The target is an acyl carrier protein from Streptomycetaceae.

Target sequence: MAEQLTSERLFVILRECAGEDDAAASGDNRIDMEFTALGYDSLALLEATARVSREYGVEIPEEALADVKTPGQFLAVVNPLTAG

Starting antibody Fv, with VH and VL each numbered sequentially: VH: DVQLQESGPSLVKPSQTLSLTCSVTGDSISSRFWSWIRKFPGNRLEYMGYVSFSGLTLYNPSLKSRISITRDTSKNQYYLDLNSVTTEDTATYYCANRGFRYWGQGTLVTVSA VL: DIVLTQSPATLSVTPGNSVSLSCRASQSIKIVLHWYQQKSHESPRLLIKFASQSVSGIPSRFSGSGSGTDFTLSINSVETEDFGMYFCQQRYDDLITFGGGTKLEIK

Backbone model:
């Protein structure tokens, strides 16, 4: 198995892209919350996607993300692309 | 311990370009998104825009034709240029990270003939 | 643009009493609302994030509630250092906007 994008790593990337220093309180089910409800704008998502592509060596088609609204959905799109 | 400090002229004439510098210590500007905000007389706050860690920008549409936010990673600084200013641009200007946890102290810029 | 309307514009209170400040959004912003305090000649200070989440270093007398369009900042047992301006801010939309502010002053 190729290296998988974890939810922990994705939230680090998102935090860096949004400029947040503090994570949500522990126990939050943030992977099922919409990006907009977490406070991430379209440019932050674009930057995070580009960083994931570079770190994991994957091309993420723009259409693959068209219906992605949550971090969990993002992981579900990206991780099959990291699997050989 | 992230610290931000605005610098630049306190007086700018109408039709000129307002240029400000934010100097950042305690963190690399390549690791965060960085914003400019201004507060008008009467305490109204306006978000002006930000620059991403890769140098992309997002601007308030009301300012889009006049604003430029840039950075110099070697100096650990980012900048605001606001073109064609009028007296209505008189405000206290703040730099801040996009998360608004860290703010500069603010600098008053007066636009007057 | 998402408009945030704060009320009242000015709130006079005797120290030791409790107050509530209102922020209303022109459309749902879920919980992506933050509260800031700004005293004269100082930069804004983050008090509450995501409508109700505490911020490290902020006294527990500050709390927030609400979701959707109606949000409240509560200050229990107001202290003299609490007087100043209070702003709400939304980051739900690409364009960040602020409320017009509530001035908290001594009665």
């Amino acid at each position: 198995m190729a290296e998988q994008l974890t939810s922990e790593r994705l939230f680090v990337i998102l935090r860096e892209c949004a400029g947040e220093d503090d994570a949500a309180a522990s126990g939050d089910n943030r992977i099922d919350m919409e990006f907009t409800a977490l406070g991430y704008d379209s440019l932050a998502l674009l930057e995070a996607t580009a960083r994931v592509s570079r770190e994991y060596g994957v091309e993420i088609p723009e259409e693959a993300l068209a219906d992605v609204k949550t971090p969990g959905q993002f992981l579900a799109v990206v991780n099959p692309l990291t699997a050989g | 311990d992230v610290q931000l400090q605005e610098s630049g002229p306190s007086l700018v004439k109408p039709s000129q370009t307002l240029s400000l510098t934010c100097s950042v210590t305690g963190d690399s500007i390549s690791s965060r998104f960085w914003s400019w905000i201004r507060k008008f007389p009467g305490n109204r706050l306006e978000y002006m825009g930000y620059v991403s860690f890769s140098g992309l920008t997002l601007y308030n549409p009301s300012l889009k034709s006049r604003i430029s936010i840039t950075r110099d990673t070697s100096k650990n600084q980012y900048y605001l240029d606001l073109n064609s200013v009028t007296t209505e641009d008189t405000a206290t200007y703040y730099c801040a990270n996009r998360g608004f946890r860290y703010w500069g102290q603010g600098t008053l810029v007066t636009v007057s003939a | 643009d998402i408009v945030l309307t704060q009320s009242p514009a000015t709130l006079s209170v005797t120290p030791g009493n409790s107050v509530s400040l209102s922020c209303r959004a022109s459309q749902s912003i879920k919980i992506v609302l933050h509260w800031y305090q700004q005293k004269s000649h100082e930069s804004p200070r983050l008090l509450i994030k995501f409508a109700s989440q505490s911020v490290s270093g902020i006294p527990s007398r500050f709390s927030g509630s609400g979701s959707g369009t109606d949000f409240t900042l509560s200050i229990n047992s107001v202290e003299t250092e609490d007087f100043g301006m209070y702003f709400c801010q939304q980051r739900y939309d690409d364009l960040i906007t602020f409320g017009g502010g509530t001035k908290l002053e001594i009665k």

All structures here were computed rather than measured, and each change in binding reflects how a structure prediction model rated that variant's interface.

The first step changed VL phenylalanine 50 to glycine, in CDR-L2, and was disfavored by the calculation. Neither the starting design nor the variant could be placed on the target with confidence, so no particular contact could account for the result. In general, such a replacement removes a broad nonpolar surface and makes the backbone more flexible. The starting design remained the current lead.

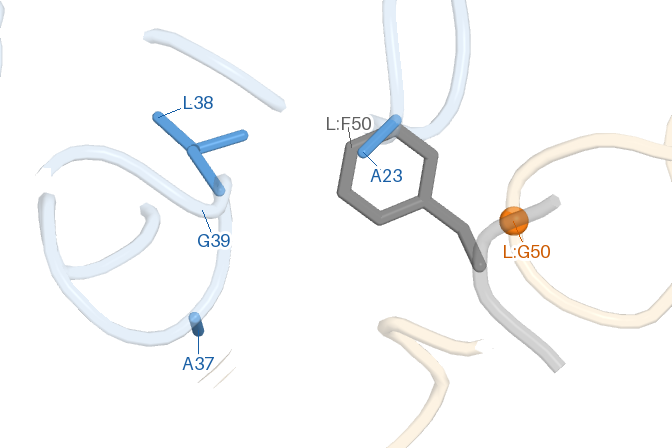
VL phenylalanine 50 to glycine is shown with target Ala23, Ala37, Leu38 and Gly39, with the old side chain in gray, the new one in orange and the target's residues in blue. The close-ups each come from a single predicted structure, whose polar contacts are dashed; the discussion ignores those that don't recur across predictions.

Changing VH glycine 99 to leucine, in CDR-H3, gave a lower predicted affinity. The binding geometry was again uncertain both before and after. Glycine fits tight spaces and allows backbone turns that leucine resists, and either property might have mattered, but there were no reliable contacts to decide between them. Gly99 was retained.

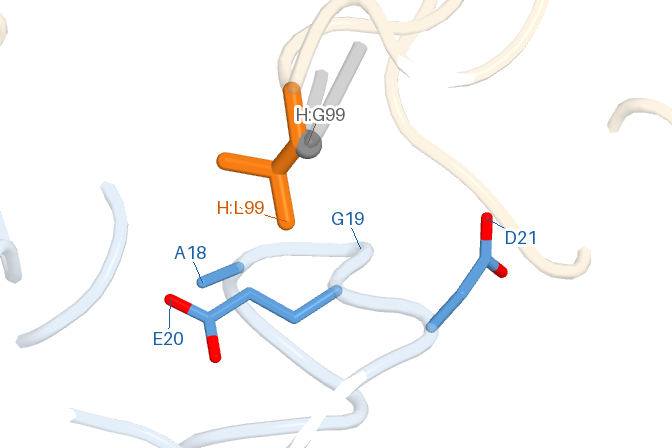
VH glycine 99 to leucine is shown with target Ala18, Gly19, Glu20 and Asp21.

In CDR-L3, the replacement of VL aspartate 94 with tyrosine was disfavored by the calculation. It exchanged a short, charged hydrogen-bond acceptor for a bulky aromatic ring. With neither version settled on the target, the cause remained open, and the current lead kept its aspartate.

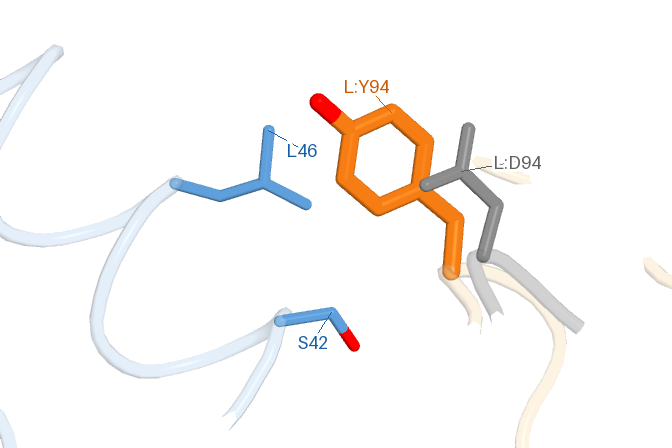
VL aspartate 94 to tyrosine is shown with target Ser42 and Leu46, with the old binder superimposed on the new pose.

The next step took VH phenylalanine 53 to leucine, in CDR-H2, and left the predicted affinity about the same. The side chain lost its ring but stayed large and hydrophobic, and the model still found no dependable way to dock the antibody. The replacement was not carried forward.

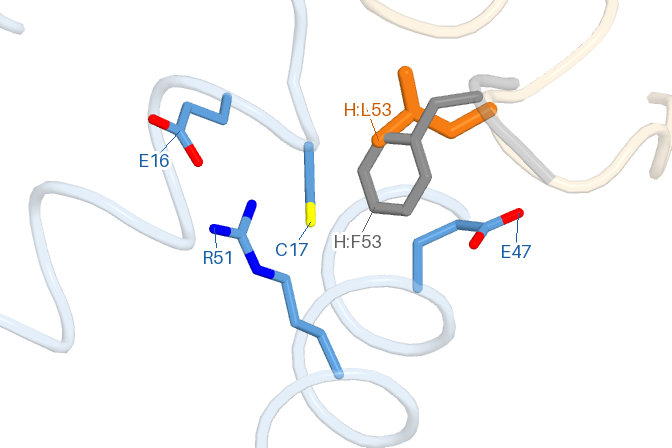
VH phenylalanine 53 to leucine is shown with target Glu16, Cys17, Glu47 and Arg51.

The same exchange in CDR-H1, VH phenylalanine 33 to leucine, was favored by the calculation. Where the starting design had lacked a reliable orientation, the variant took up a defined one, with VH Leu33 resting against target Ala18 at the end of a helix. Alanine offers only a small nonpolar surface, close to the backbone. Leucine could plausibly cover it while allowing a closer approach than the rigid phenyl ring had. This variant became the current lead.

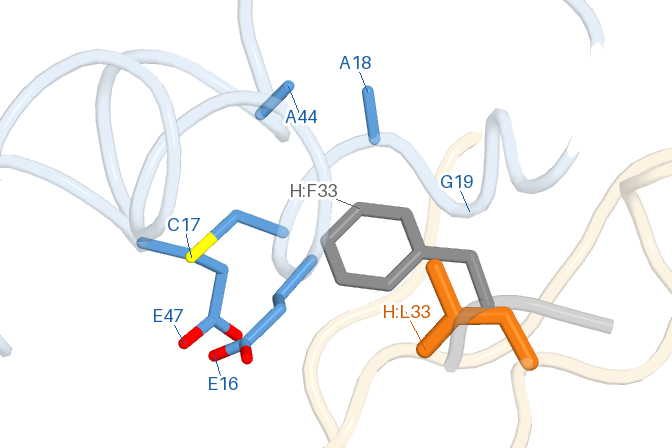
VH phenylalanine 33 to leucine is shown with target Glu16, Cys17, Ala18, Gly19, Ala44 and Glu47.

When VL lysine 30 was changed to tyrosine, in CDR-L1, the calculation showed no clear preference. The lysine had formed a salt bridge with target Glu34, whereas the tyrosine lay against target Met33 and Ala37. Elsewhere, VL Tyr92 gained contact with target Ala37, and VH Arg32 lost its salt bridge to target Asp21. The added nonpolar packing appeared to offset the lost charge pairs without surpassing them, and Lys30 stayed.

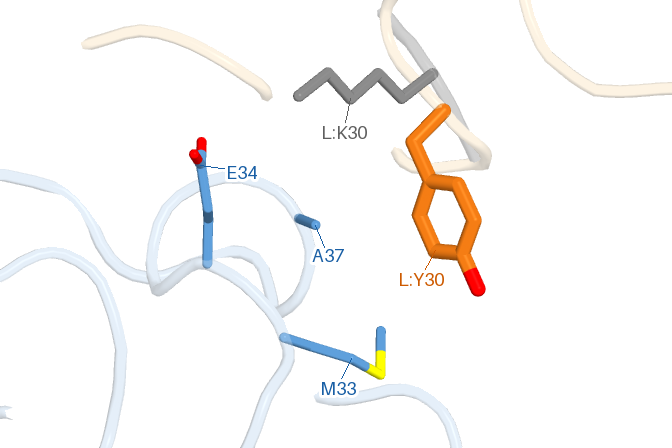
VL lysine 30 to tyrosine is shown with target Met33, Glu34 and Ala37.

Replacing VH arginine 101 with tyrosine, in CDR-H3, made little difference to the predicted affinity. The arginine had paired with target Asp22 in an acidic loop, and the tyrosine made no consistent contact in its place. The contacts alone did not explain why this cost so little. One possibility was that the salt bridge was worth little to begin with, since charged groups must give up favorable contact with water in order to pair. The current lead was unchanged.

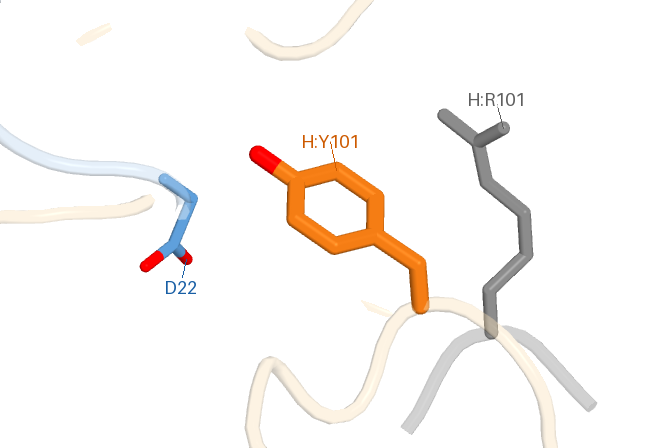
VH arginine 101 to tyrosine is shown with target Asp22, with the old binder superimposed on the new pose.

Predicted affinity was lower after the change of VH phenylalanine 53 to tryptophan. Both rings lay against target Glu16 and Cys17, so the larger one reached no new partner, although VL Tyr92 picked up contact with target Ala37. Nothing in these contacts accounted for the decline. The extra bulk may have been awkward to accommodate beside the end of the target helix, and the tryptophan was not kept.

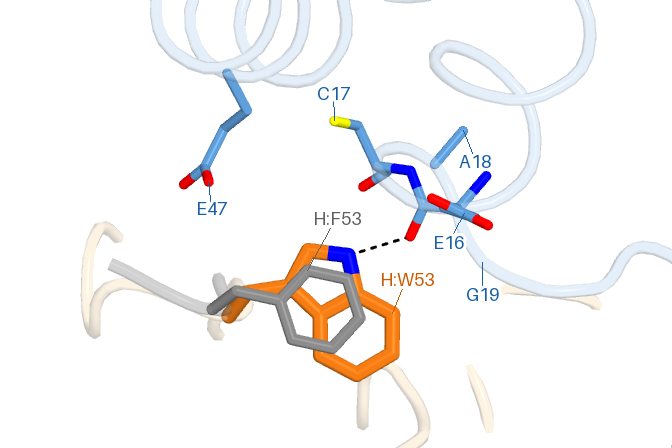
VH phenylalanine 53 to tryptophan is shown with target Glu16, Cys17, Ala18, Gly19 and Glu47.

The change of VL aspartate 94 to serine was strongly disfavored by the calculation. In the current lead, the aspartate accepted hydrogen bonds from both the backbone and the side chain of target Ser42. With serine, the model could no longer position the antibody confidently at all. Target Ser42 lies at the start of a helix, where exposed backbone NH groups make good partners for a carboxylate. Serine is shorter and uncharged, and probably could not serve as the same anchor. The earlier result with tyrosine, which also lacks a carboxylate, fitted this reading. Asp94 was retained.

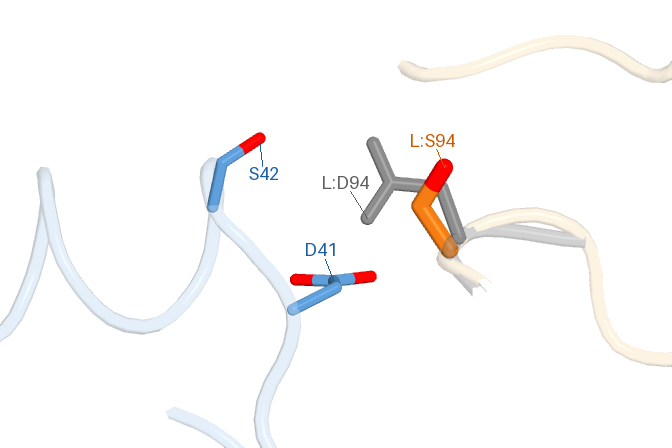
VL aspartate 94 to serine is shown with target Asp41 and Ser42.

With VH leucine 56 changed to phenylalanine, in CDR-H2, the predicted affinity was essentially unchanged. Leucine had touched target Leu43, and the ring extended that contact along the helix to target Leu46 and Glu47. VL Phe50 also came to rest against target Ala23. The wider contact brought no computed benefit, which suggested that leucine already covered the useful part of this hydrophobic patch. The current lead kept Leu56.

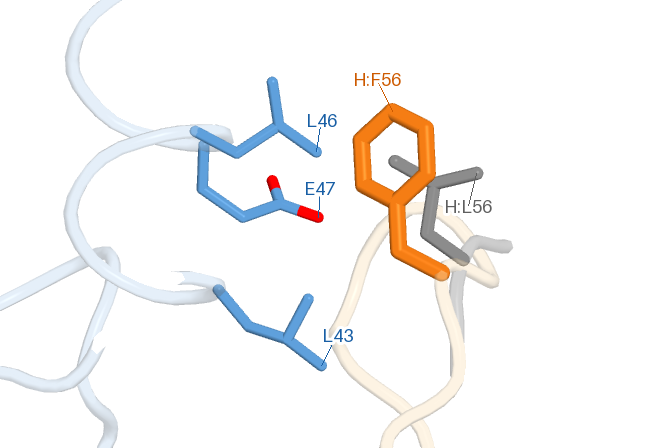
VH leucine 56 to phenylalanine is shown with target Leu43, Leu46 and Glu47.

The replacement of VH glycine 99 with arginine lowered the predicted affinity. Glycine had made only light contact with target Gly19. Arginine grazed the loop from target Gly19 to Asp22 but formed no salt bridge, despite the acidic side chains there. VL Lys30 and Tyr92 gained contact with target Ala37, while VH Arg32 lost its pairing with target Asp21. Since leucine had also been disfavored, the likely inference was that a large side chain, charged or not, kept CDR-H3 from lying close to this loop. The glycine stayed.

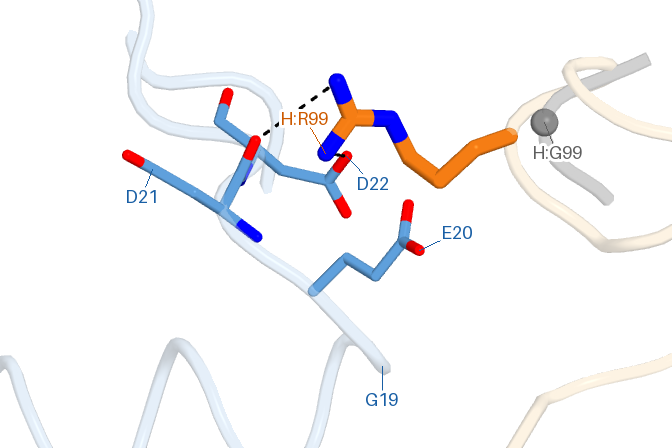
VH glycine 99 to arginine is shown with target Gly19, Glu20, Asp21 and Asp22, with the old binder superimposed on the new pose.

For VL valine 32 to isoleucine, in CDR-L1, the predicted affinity was far lower. Valine had sat against target Ala37, whereas the isoleucine variant had no well-defined placement on the target. The two side chains differ by a single methylene group, so the size of the effect suggested a snug fit with no room to spare, although no clash could be identified from so uncertain a structure. Val32 was retained.

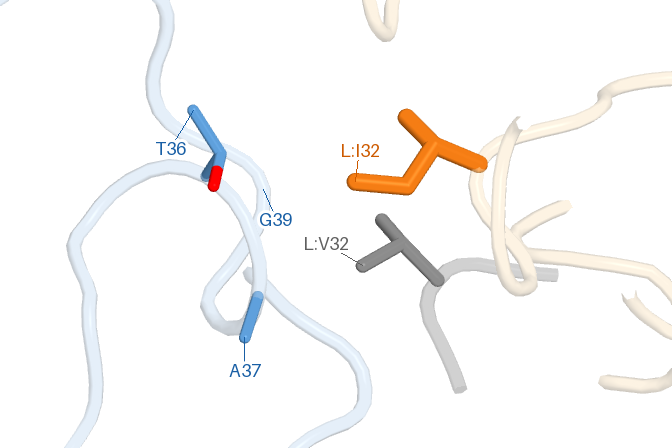
VL valine 32 to isoleucine is shown with target Thr36, Ala37 and Gly39.

The calculation favored the replacement of VL aspartate 93 with glycine, in CDR-L3. The aspartate had had no regular partner on the target, and the glycine only brushed target Thr36 and Asp41, so new contact was an unlikely explanation. More plausibly, the step removed an unpaired negative charge facing an acidic surface. Its neighbor, VL Asp94, carried the same charge but had hydrogen bonds to justify it. The Gly93 variant became the current lead.

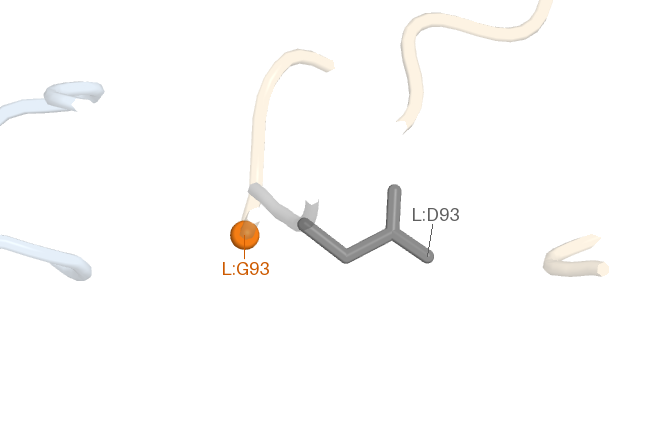
VL aspartate 93 to glycine is shown alone, with no target residue near enough to be drawn.

Changing VH arginine 98 to lysine, in CDR-H3, raised the predicted affinity. Lysine kept the salt bridge that arginine had made with target Asp41 and added a hydrogen bond to the backbone of target Ala18. Nearby, VH Arg101 gained contact with target Asp21. The compact ammonium group of lysine seemed better able than the broad, flat guanidinium of arginine to reach the carboxylate and the backbone carbonyl at once. Lys98 was carried into the current lead.

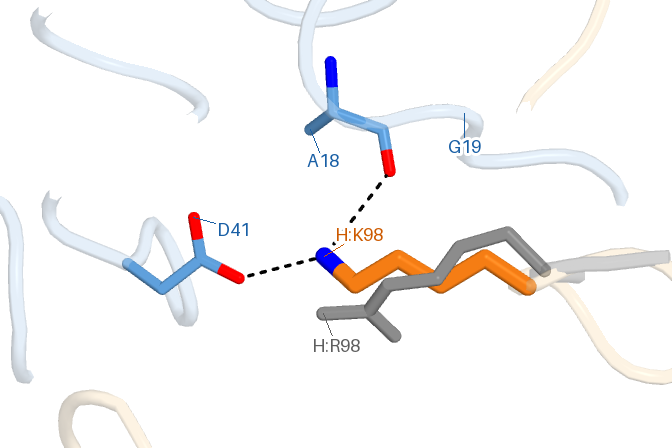
VH arginine 98 to lysine is shown with target Ala18, Gly19 and Asp41.

The replacement of VH phenylalanine 53 with serine was favored by the calculation. The ring had rested on target Cys17, whereas serine made no lasting contact, and VH Ser52 also lost its packing against target Glu47. The gain therefore could not be traced to added contact. Leucine had been neutral here, though in a design with no settled orientation, and tryptophan had been disfavored. Together, these results suggested that hydrophobic bulk earned little at this position, and that a small polar residue sat more easily near target Glu16 and Glu47. Ser53 joined the current lead.

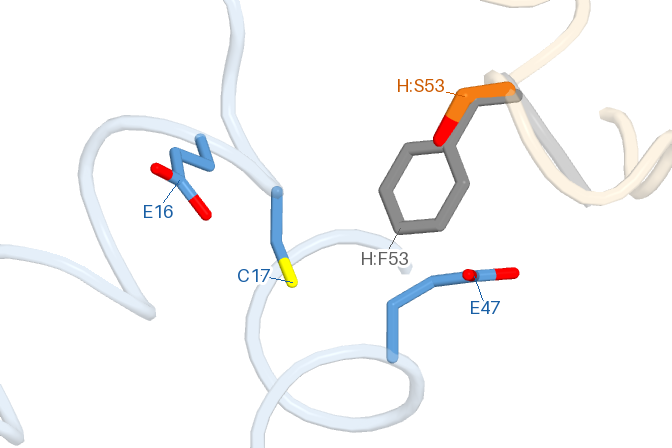
VH phenylalanine 53 to serine is shown with target Glu16, Cys17 and Glu47.

Changing VL glycine 93 to asparagine left the predicted affinity about level. Glycine had lightly touched target Thr36 and Asp41, and asparagine only skimmed the latter. Asparagine is close to aspartate in size but uncharged, so its acceptance supported the inference that the original drawback had been charge rather than bulk. With nothing gained, Gly93 stayed.

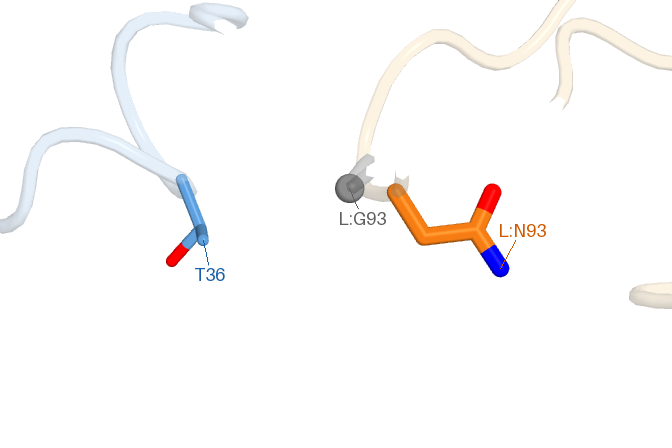
VL glycine 93 to asparagine is shown with target Thr36.

Predicted affinity fell when VH leucine 33 was changed to alanine. In the current lead, leucine covered target Ala18 and Gly19, and alanine was apparently too short to maintain contact with either. Taken with the earlier preference for leucine over phenylalanine, this pointed to a site that needed a side chain of intermediate size. Leu33 was retained.

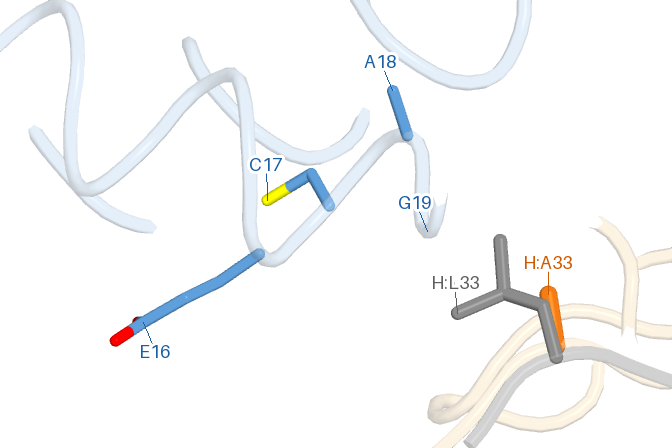
VH leucine 33 to alanine is shown with target Glu16, Cys17, Ala18 and Gly19.

The best design overall thus carried four replacements: VH phenylalanine 33 to leucine, VH phenylalanine 53 to serine, VH arginine 98 to lysine and VL aspartate 93 to glycine. Its predicted affinity was far higher than that of the starting design, and its interface was modelled with confidence.

Final design: VH: DVQLQESGPSLVKPSQTLSLTCSVTGDSISSRLWSWIRKFPGNRLEYMGYVSSSGLTLYNPSLKSRISITRDTSKNQYYLDLNSVTTEDTATYYCANKGFRYWGQGTLVTVSA VL: DIVLTQSPATLSVTPGNSVSLSCRASQSIKIVLHWYQQKSHESPRLLIKFASQSVSGIPSRFSGSGSGTDFTLSINSVETEDFGMYFCQQRYGDLITFGGGTKLEIK

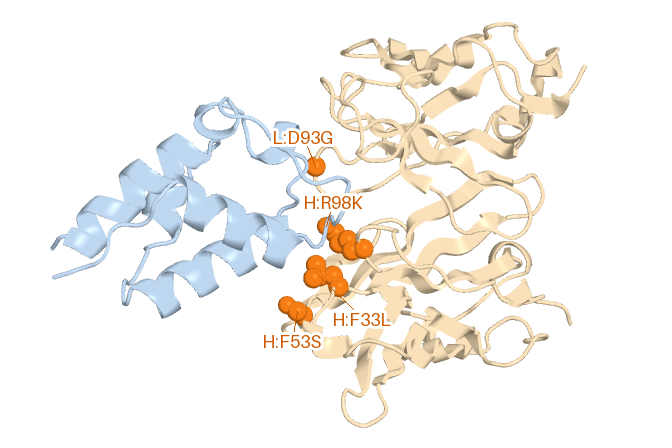
The whole final complex is shown with the target in pale blue, the binder in pale orange and the side chains that differ from the start as orange spheres.

Against this acidic target, the predictions favored precisely placed polar groups. The clearest cases were a carboxylate at VL 94, bonded to target Ser42, and a lysine at VH 98, linking target Asp41 to the backbone of Ala18. Around them, VH Tyr50 hydrogen-bonded to target Asp41, and VH Ser52 and Ser54 to target Glu47, while VH Arg32 and Asn97 engaged target Asp21, although none of these was varied. The salt bridges from VH Arg101 to target Asp22 and from VL Lys30 to target Glu34 could each be given up for a tyrosine with little computed change.

At the nonpolar contacts, the predictions favored fit over size: leucine at VH 33 against target Ala18 and Gly19, valine at VL 32 against target Ala37, and either leucine or phenylalanine at VH 56 against target Leu43. They also favored keeping VL Phe50, which lay against target Ala25 and Leu38 in the final model, and VH Gly99, whose backbone hydrogen-bonded to that of target Gly19. A small polar residue was preferred at VH 53, and an uncharged one at VL 93. The changes to avoid, by the same calculations, were added bulk at VH 53, VH 99 or VL 32, a side chain too large or too small at VH 33, an unpaired negative charge at VL 93, and loss of the carboxylate at VL 94.